The site on this target, the UPF0102 protein HKN81_01090 from a Gammaproteobacteria bacterium, poses a problem of mixed chemistry. Aspartates and arginines lie among nonpolar side chains and exposed backbone, so a binder has to cover greasy surface without stranding polar groups.

Target sequence: MAEHLESGRGAERLARTRLERGGLSWIASNYRCRLGELDLVMSDDATLVVVEVRYRRSTRLMNPCETLTAPKLRRVALATRHFVQRHRRWRDAPVRFDVVGIHGPLNDARMNWIRGAFTIDNL

The binder is a 116-residue nanobody, and numbering runs sequentially along each chain rather than by an antibody scheme.

Starting design: EVQLVESGGGLVQAGGSLRLSCAASGSIPSDNSMGWYRQAPGKQRVVVASIGTSGGTIYSNSVKGRFTISRDNAKNTVYLQMNSLKPEDTAVYYCWLKIGVLFQYWGQGTQVTVSS

Predicted structure:
Amino acid sequence: MAEHLESGRGAERLARTRLERGGLSWIASNYRCRLGELDLVMSDDATLVVVEVRYRRSTRLMNPCETLTAPKLRRVALATRHFVQRHRRWRDAPVRFDVVGIHGPLNDARMNWIRGAFTIDNL
Amino acid sequence: EVQLVESGGGLVQAGGSLRLSCAASGSIPSDNSMGWYRQAPGKQRVVVASIGTSGGTIYSNSVKGRFTISRDNAKNTVYLQMNSLKPEDTAVYYCWLKIGVLFQYWGQGTQVTVSS
Repeated sequence: MAEHLESGRGAERLARTRLERGGLSWIASNYRCRLGELDLVMSDDATLVVVEVRYRRSTRLMNPCETLTAPKLRRVALATRHFVQRHRRWRDAPVRFDVVGIHGPLNDARMNWIRGAFTIDNL
Repeated sequence: EVQLVESGGGLVQAGGSLRLSCAASGSIPSDNSMGWYRQAPGKQRVVVASIGTSGGTIYSNSVKGRFTISRDNAKNTVYLQMNSLKPEDTAVYYCWLKIGVLFQYWGQGTQVTVSS
């Protein structure tokens, strides 16, 4: 089944909706460059917020940050750099990295939004 | 290694003013951003203002018109002039430095207390 591709798009839409209800404003989805991809780019007042969406069909609760690997974080960092270079209004803004974990079937999913889930200062 | 040293916090009556300063030292590229975060008791740390070396500024909506951020590029020092202070501005204020896009550093913080 193509469940994986459909689940990823569905999870991203759920995450965006949850973040907007939490007061964030949408800027971009699925931003791609040669070096990486960003799932969601949002703003929170004066802060640029880069959001990684992690979906698992399993209903087992776990910290979604535990599955983020150093190579993945490096790719997120590079894509964020590329985004900021192309969107100069955000050049001097603080940057925050959030994770939204989504568990279970998409029609009955549970979400865990972790603000400031990681930093890139050592990459 | 980067170090941030804040100063200028204290106790002030509502309607008063304070000026915070923060000197950054260490290996700091000329293209950087500096600014301020604050954390009120029981609350999350939130942005107050930031400023780039080219003078571009960004302010939280909660402080626009009352706070002014400035910097001295030669000293890698950022300032926050806080006017018309309210009890809601009571927080620990953290100096913030961003190098490049992603390397972010925070100071130890300085307490600002605004009494009614």

Every complex here is a model, and every binding outcome is a prediction drawn from it, not a measurement. The starting design is the first lead.

## Variant 1: S50M

The binder's Ser50, in CDR2, hydrogen-bonds to the backbone of target Asp92. If the binder undergoes S50M, the complex is predicted to form far less readily. No reliable pose emerges, perhaps because methionine removes the hydroxyl and adds bulk.

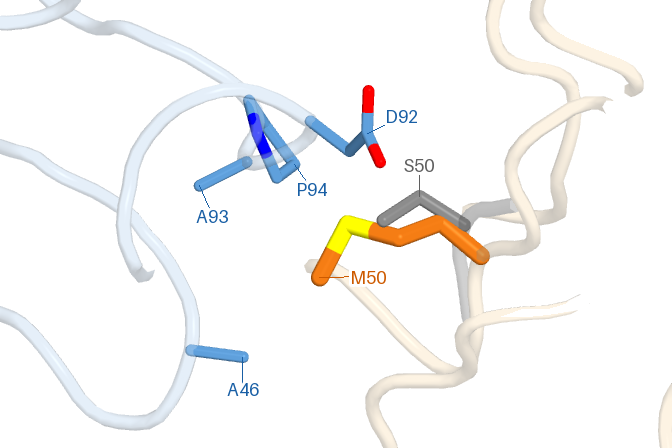
S50M near target Ala46, Asp92, Ala93 and Pro94, with the old side chain gray, the new one orange and target residues blue. In every panel, a dashed line is a polar contact in that particular model; the description keeps to bonds found in a majority of the models.

## Variant 2: N32Y

Asn32, in the binder's CDR1, only grazes target Asp92. With N32Y, predicted binding suffers. The model cannot place this variant with confidence, and so faint an original contact does not explain why.

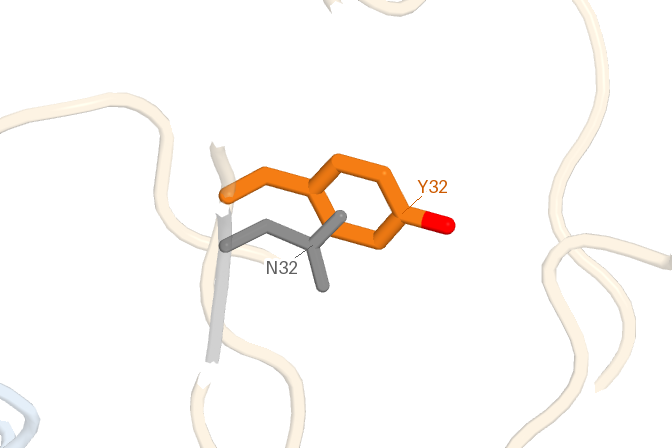
N32Y, with no target residue near enough to draw.

## Variant 3: G100M

Gly100, in the binder's CDR3, has no consistent contact with the target. Set against the current lead, the G100M variant is superior in predicted binding and takes its place. Met100 merely brushes target Arg81, while binder Leu102 gains target Val95 and binder Val101 loses target Thr80. The benefit may be indirect, since replacing glycine restricts a loop's flexibility.

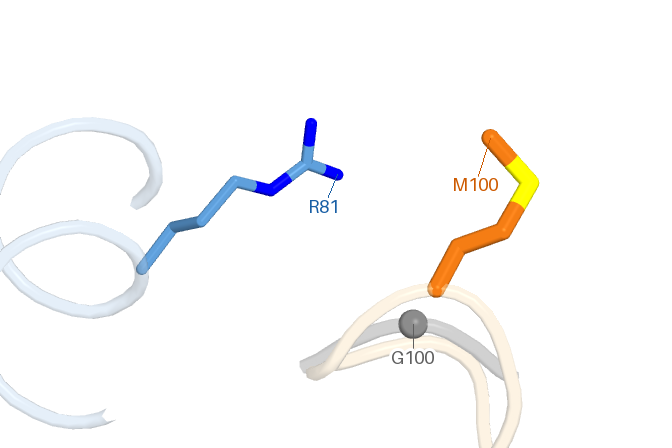
G100M beside target Arg81.

## Variant 4: G52Y

The binder's Gly52, in CDR2, makes marginal contact with target Asp92. The G52Y variant's predicted engagement with the target fades sharply. No dependable arrangement is found, which suggests that an aromatic ring has no room here.

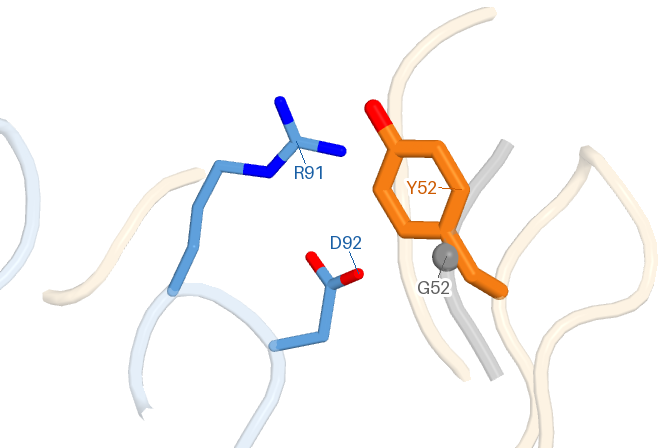
G52Y near target Arg91 and Asp92.

## Variant 5: K98F

Lys98, in the binder's CDR3, hydrogen-bonds to the backbone of target Arg91 and Ala93. With K98F included, the binder is expected to underperform the current lead. Phe98 rests against target Asp92, Ala93 and Pro94, and nearby contacts shift: binder Met100 gains target Arg81 and Gln85, while binder Trp96, Val101 and Leu102 each lose a partner. The new packing apparently cannot repay the lost hydrogen bonds.

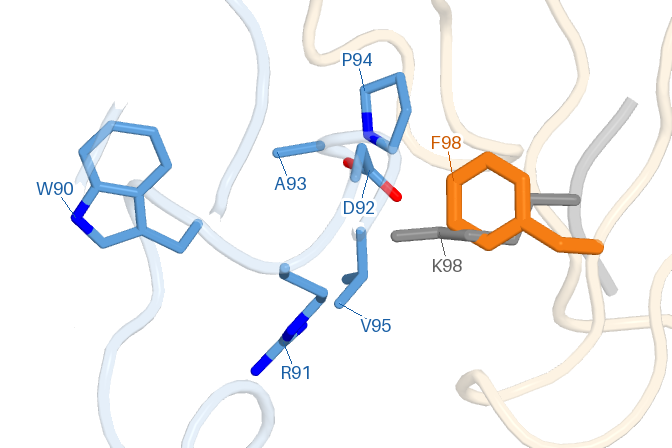
K98F along the target stretch from Trp90 to Val95.

## Variant 6: G52L

G52L puts leucine in place of the binder glycine that skims target Asp92. The predicted change in binding is a large decrease. As with tyrosine, there is no trustworthy pose, so the likely trouble is bulk in general, or the loss of a backbone shape that glycine allows.

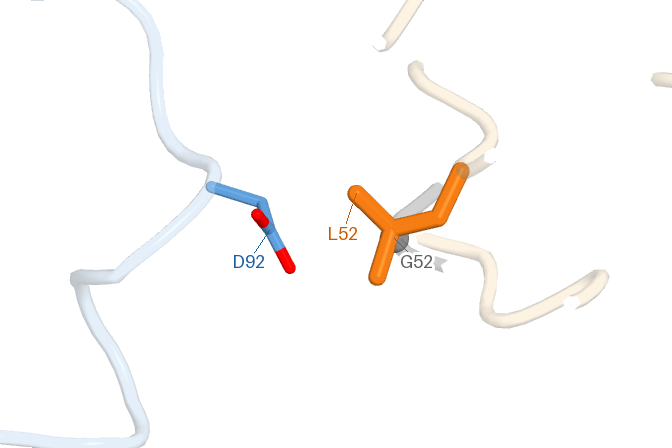
G52L beside target Asp92.

## Variant 7: L102V

In the current lead, Leu102 of CDR3 packs against target Ala77, Thr80 and Val95. If the binder undergoes L102V, the complex is predicted to form more readily, and this variant becomes the lead. Val102 keeps Ala77 and Thr80, gives up Val95, and adds target Arg81, Phe97 and Ile120. The shorter, branched side chain probably seats more snugly between helix and strand. Elsewhere, a hydrogen bond to target Asp45 passes from binder Ser60 to Asn61.

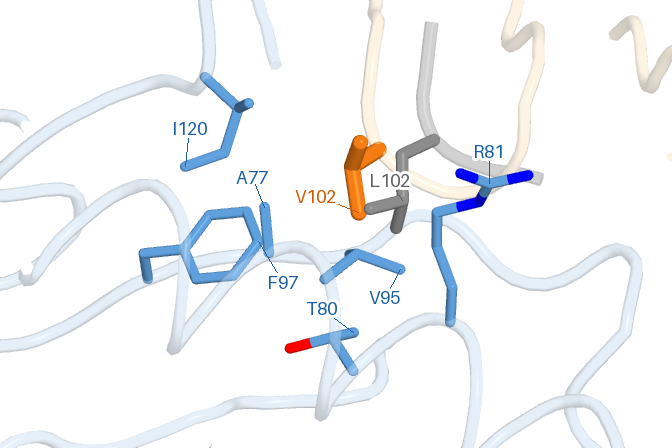
L102V among target Ala77, Thr80, Arg81, Val95, Phe97 and Ile120.

## Variant 8: K98L

K98L replaces the binder lysine that bonds to the backbone of target Arg91 and Ala93. Predicted binding suffers badly, and the model settles on no convincing pose. Neither leucine nor phenylalanine can donate a side-chain hydrogen bond to backbone carbonyls, which plausibly explains both losses.

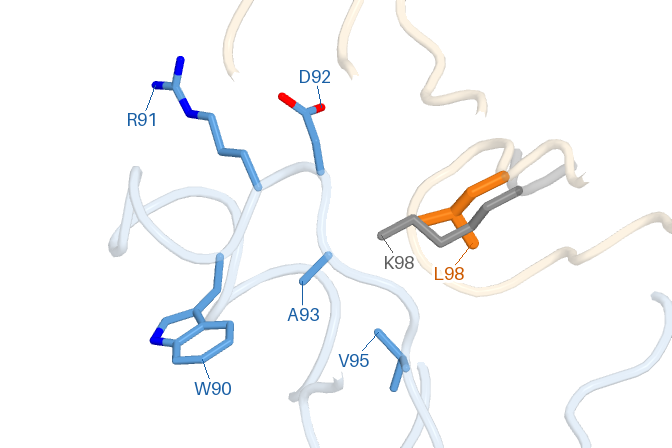
K98L near target Trp90, Arg91, Asp92, Ala93 and Val95.

## Variant 9: S33K

The binder's Ser33, in CDR1, both hydrogen-bonds to and packs against target Asp92. Compared with the current lead, the S33K variant is far inferior in predicted binding. Its placement is unresolved. Lysine complements aspartate in charge, but is probably too long for a spot where serine already reaches its partner.

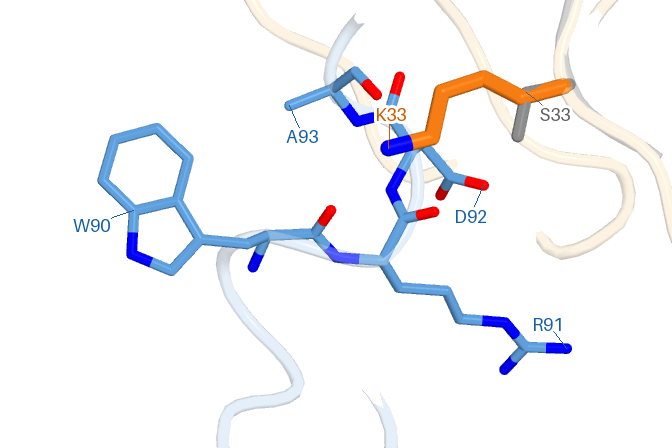
S33K, overlaid on the earlier design's pose, near target Trp90, Arg91, Asp92 and Ala93.

## Variant 10: S54R

Ser54, in the binder's CDR2, lightly touches target Arg91. The S54R variant's predicted engagement remains about steady, so the lead is unchanged. Arg54 lies against Arg91, bringing two positive charges together, and added packing may roughly offset the repulsion.

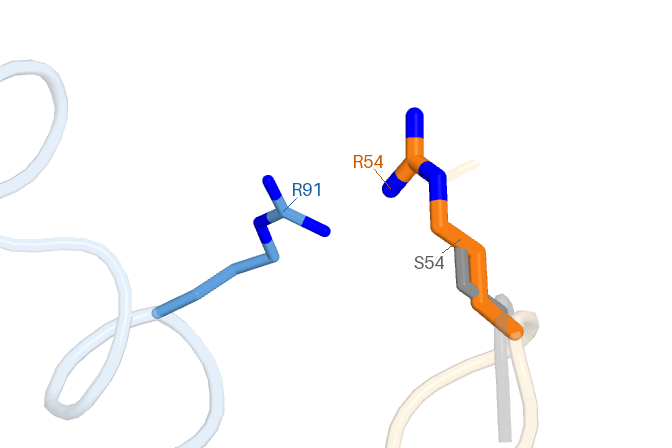
S54R beside target Arg91.

## Variant 11: V102M

The binder's Val102 contacts target Ala77, Thr80, Arg81, Phe97 and Ile120. With V102M included, the binder is expected to fall far behind the current lead. Met102 loses Thr80 and Phe97, and binder Phe103 loses target Asn122 and Leu123. The longer side chain seems to fit poorly and unsettle its neighbor.

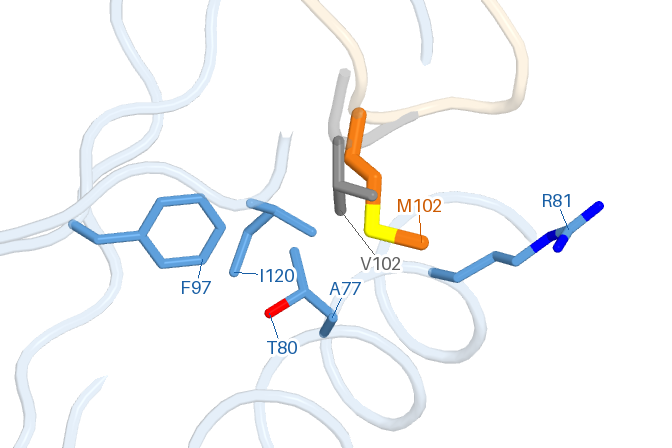
V102M among target Ala77, Thr80, Arg81, Phe97 and Ile120.

## Variant 12: S33F

S33F exchanges the binder serine bonded to target Asp92 for an aromatic residue. The computed effect on binding is a large decrease, with no credible pose. Phenylalanine and lysine differ in chemistry, but both are large and lack the hydroxyl, pointing to a need for a small polar residue.

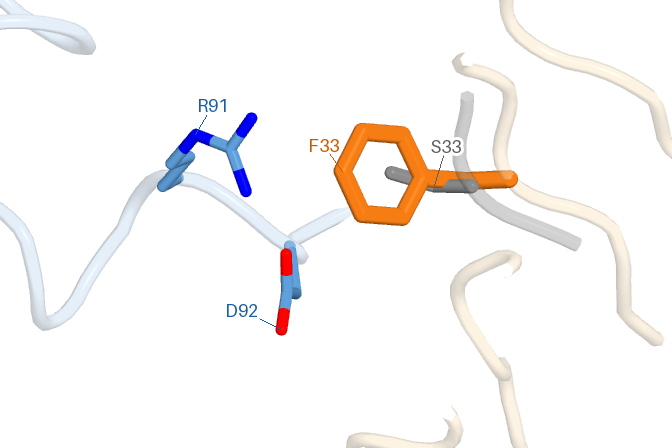
S33F near target Arg91 and Asp92.

## Variant 13: F103L

The binder's Phe103, in CDR3, lies against the target's C-terminal Ile120, Asp121, Asn122 and Leu123. With F103L, the complex is predicted to form more readily, and the substitution is carried forward. Leu103 retains only Ile120 and Asn122, but binder Met100 and Val102 both gain Leu123. Removing the ring may let the target's tail settle against more of CDR3.

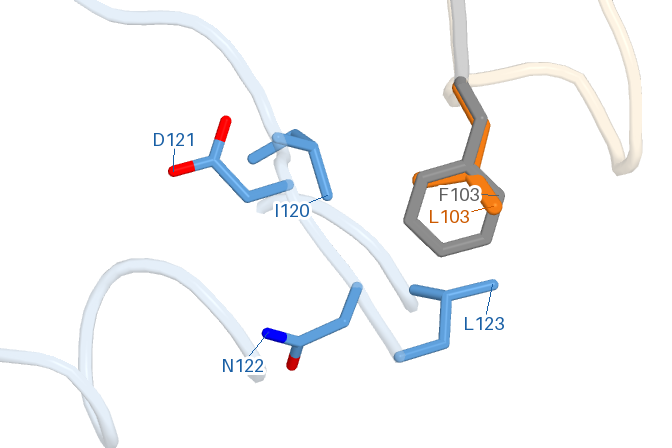
F103L beside target Ile120, Asp121, Asn122 and Leu123.

## Variant 14: S30R

Ser30, in the binder's CDR1, makes no lasting target contact. With S30R, predicted binding is essentially unaffected, and the lead stands. Arg30 finds no regular partner either, as expected for a position outside the interface.

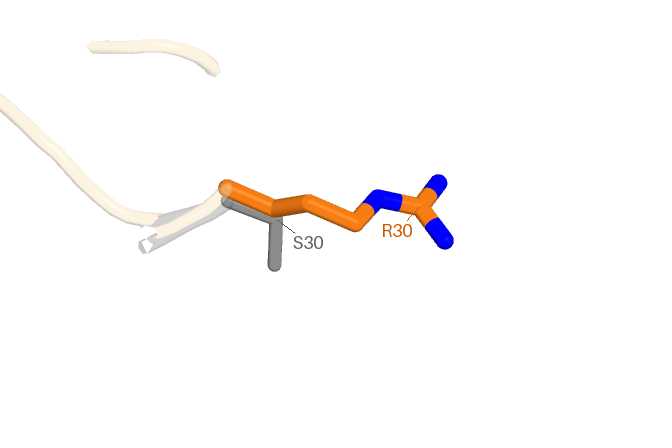
S30R, with no target residue within drawing range.

## Variant 15: V102L

The binder's Val102 now touches target Thr80, Arg81, Phe97, Ile120 and Leu123, and V102L restores the original leucine. Set against the current lead, this variant is far inferior in predicted binding. Leu102 picks up Ala77 and Val95 but drops Ile120 and Leu123, while binder Met100 loses Leu123 and binder Leu103 loses Ile120. Like methionine, leucine seems too long to let the target's tail pack closely.

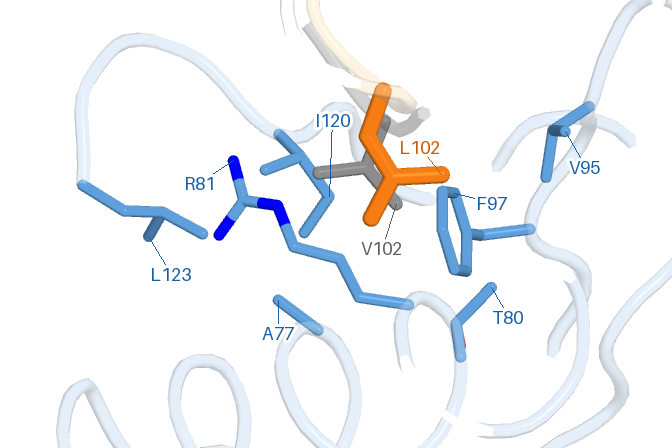
V102L among target Ala77, Thr80, Arg81, Val95, Phe97, Ile120 and Leu123.

## Variant 16: I58L

Ile58, in the binder's CDR2, sits against target Ala46 and Ala93. The I58L variant's modeled engagement stays about level, and the substitution is not kept. Leu58 holds Ala93 but loses Ala46, suggesting that the latter contact contributes little.

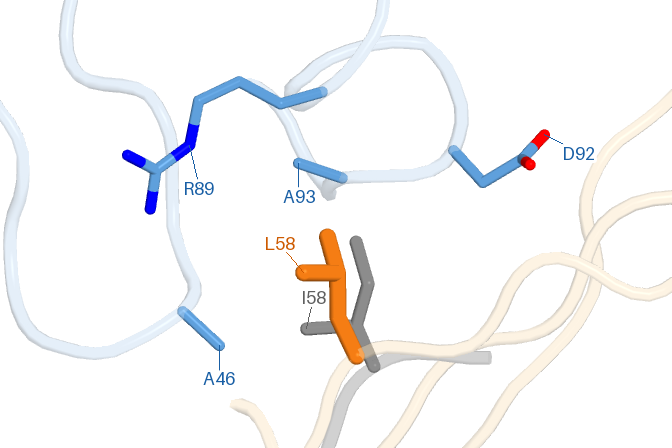
I58L near target Ala46, Arg89, Asp92 and Ala93.

## Variant 17: M100S

The binder's Met100 now packs against target Leu123 and hydrogen-bonds through its backbone to target Arg81. With M100S included, the binder is expected to trail the current lead by a wide margin. Ser100 makes only glancing contact with Arg81. Binder Val102 loses target Thr80 and Arg81, while binder Val101 gains target Thr80 and Val95. Since methionine also outperforms glycine, its long nonpolar side chain probably helps hold the loop in position.

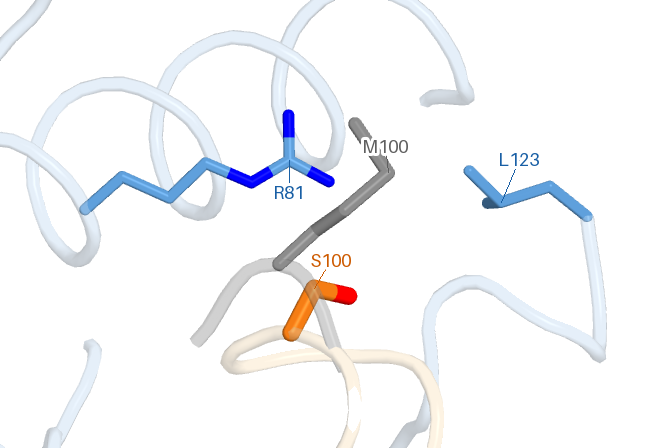
M100S near target Arg81 and Leu123.

## What the target wants

The best design overall carries G100M, L102V and F103L. It is predicted to bind far better than the starting design, with a confidently modeled interface.

Final design: EVQLVESGGGLVQAGGSLRLSCAASGSIPSDNSMGWYRQAPGKQRVVVASIGTSGGTIYSNSVKGRFTISRDNAKNTVYLQMNSLKPEDTAVYYCWLKIMVVLQYWGQGTQVTVSS

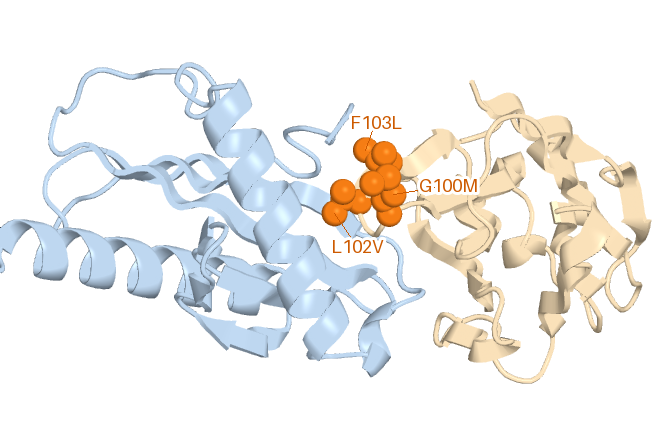
The whole final complex, with the target pale blue, the binder pale orange and the side chains that differ from the start as orange spheres.

The predictions favor a close polar fit around the target loop from Arg91 to Ala93. On the binder, that means small hydroxyl residues at 33 and 50, glycine at 52, and Lys98 bonding to the target backbone. Asn32 is also better left in place than changed to tyrosine.

Against the target's helix, Phe97 and C-terminal tail, the predictions favor nonpolar CDR3 side chains of the proper size: long methionine at 100, compact valine at 102, and leucine over phenylalanine at 103. Binder positions 30, 54 and 58 tolerate the substitutions tried, without predicted gain. Binder Tyr37, Val47 and Trp96 cover target Pro94, and binder Gln44, Asn61 and Gln104 hydrogen-bond to target Arg115, Asp45 and Val95 respectively, though none of these is tested by substitution.

The models disfavor bulk near target Asp92, even with a complementary charge, along with nonpolar replacements for binder Lys98, a small residue at 100 and a longer one at 102.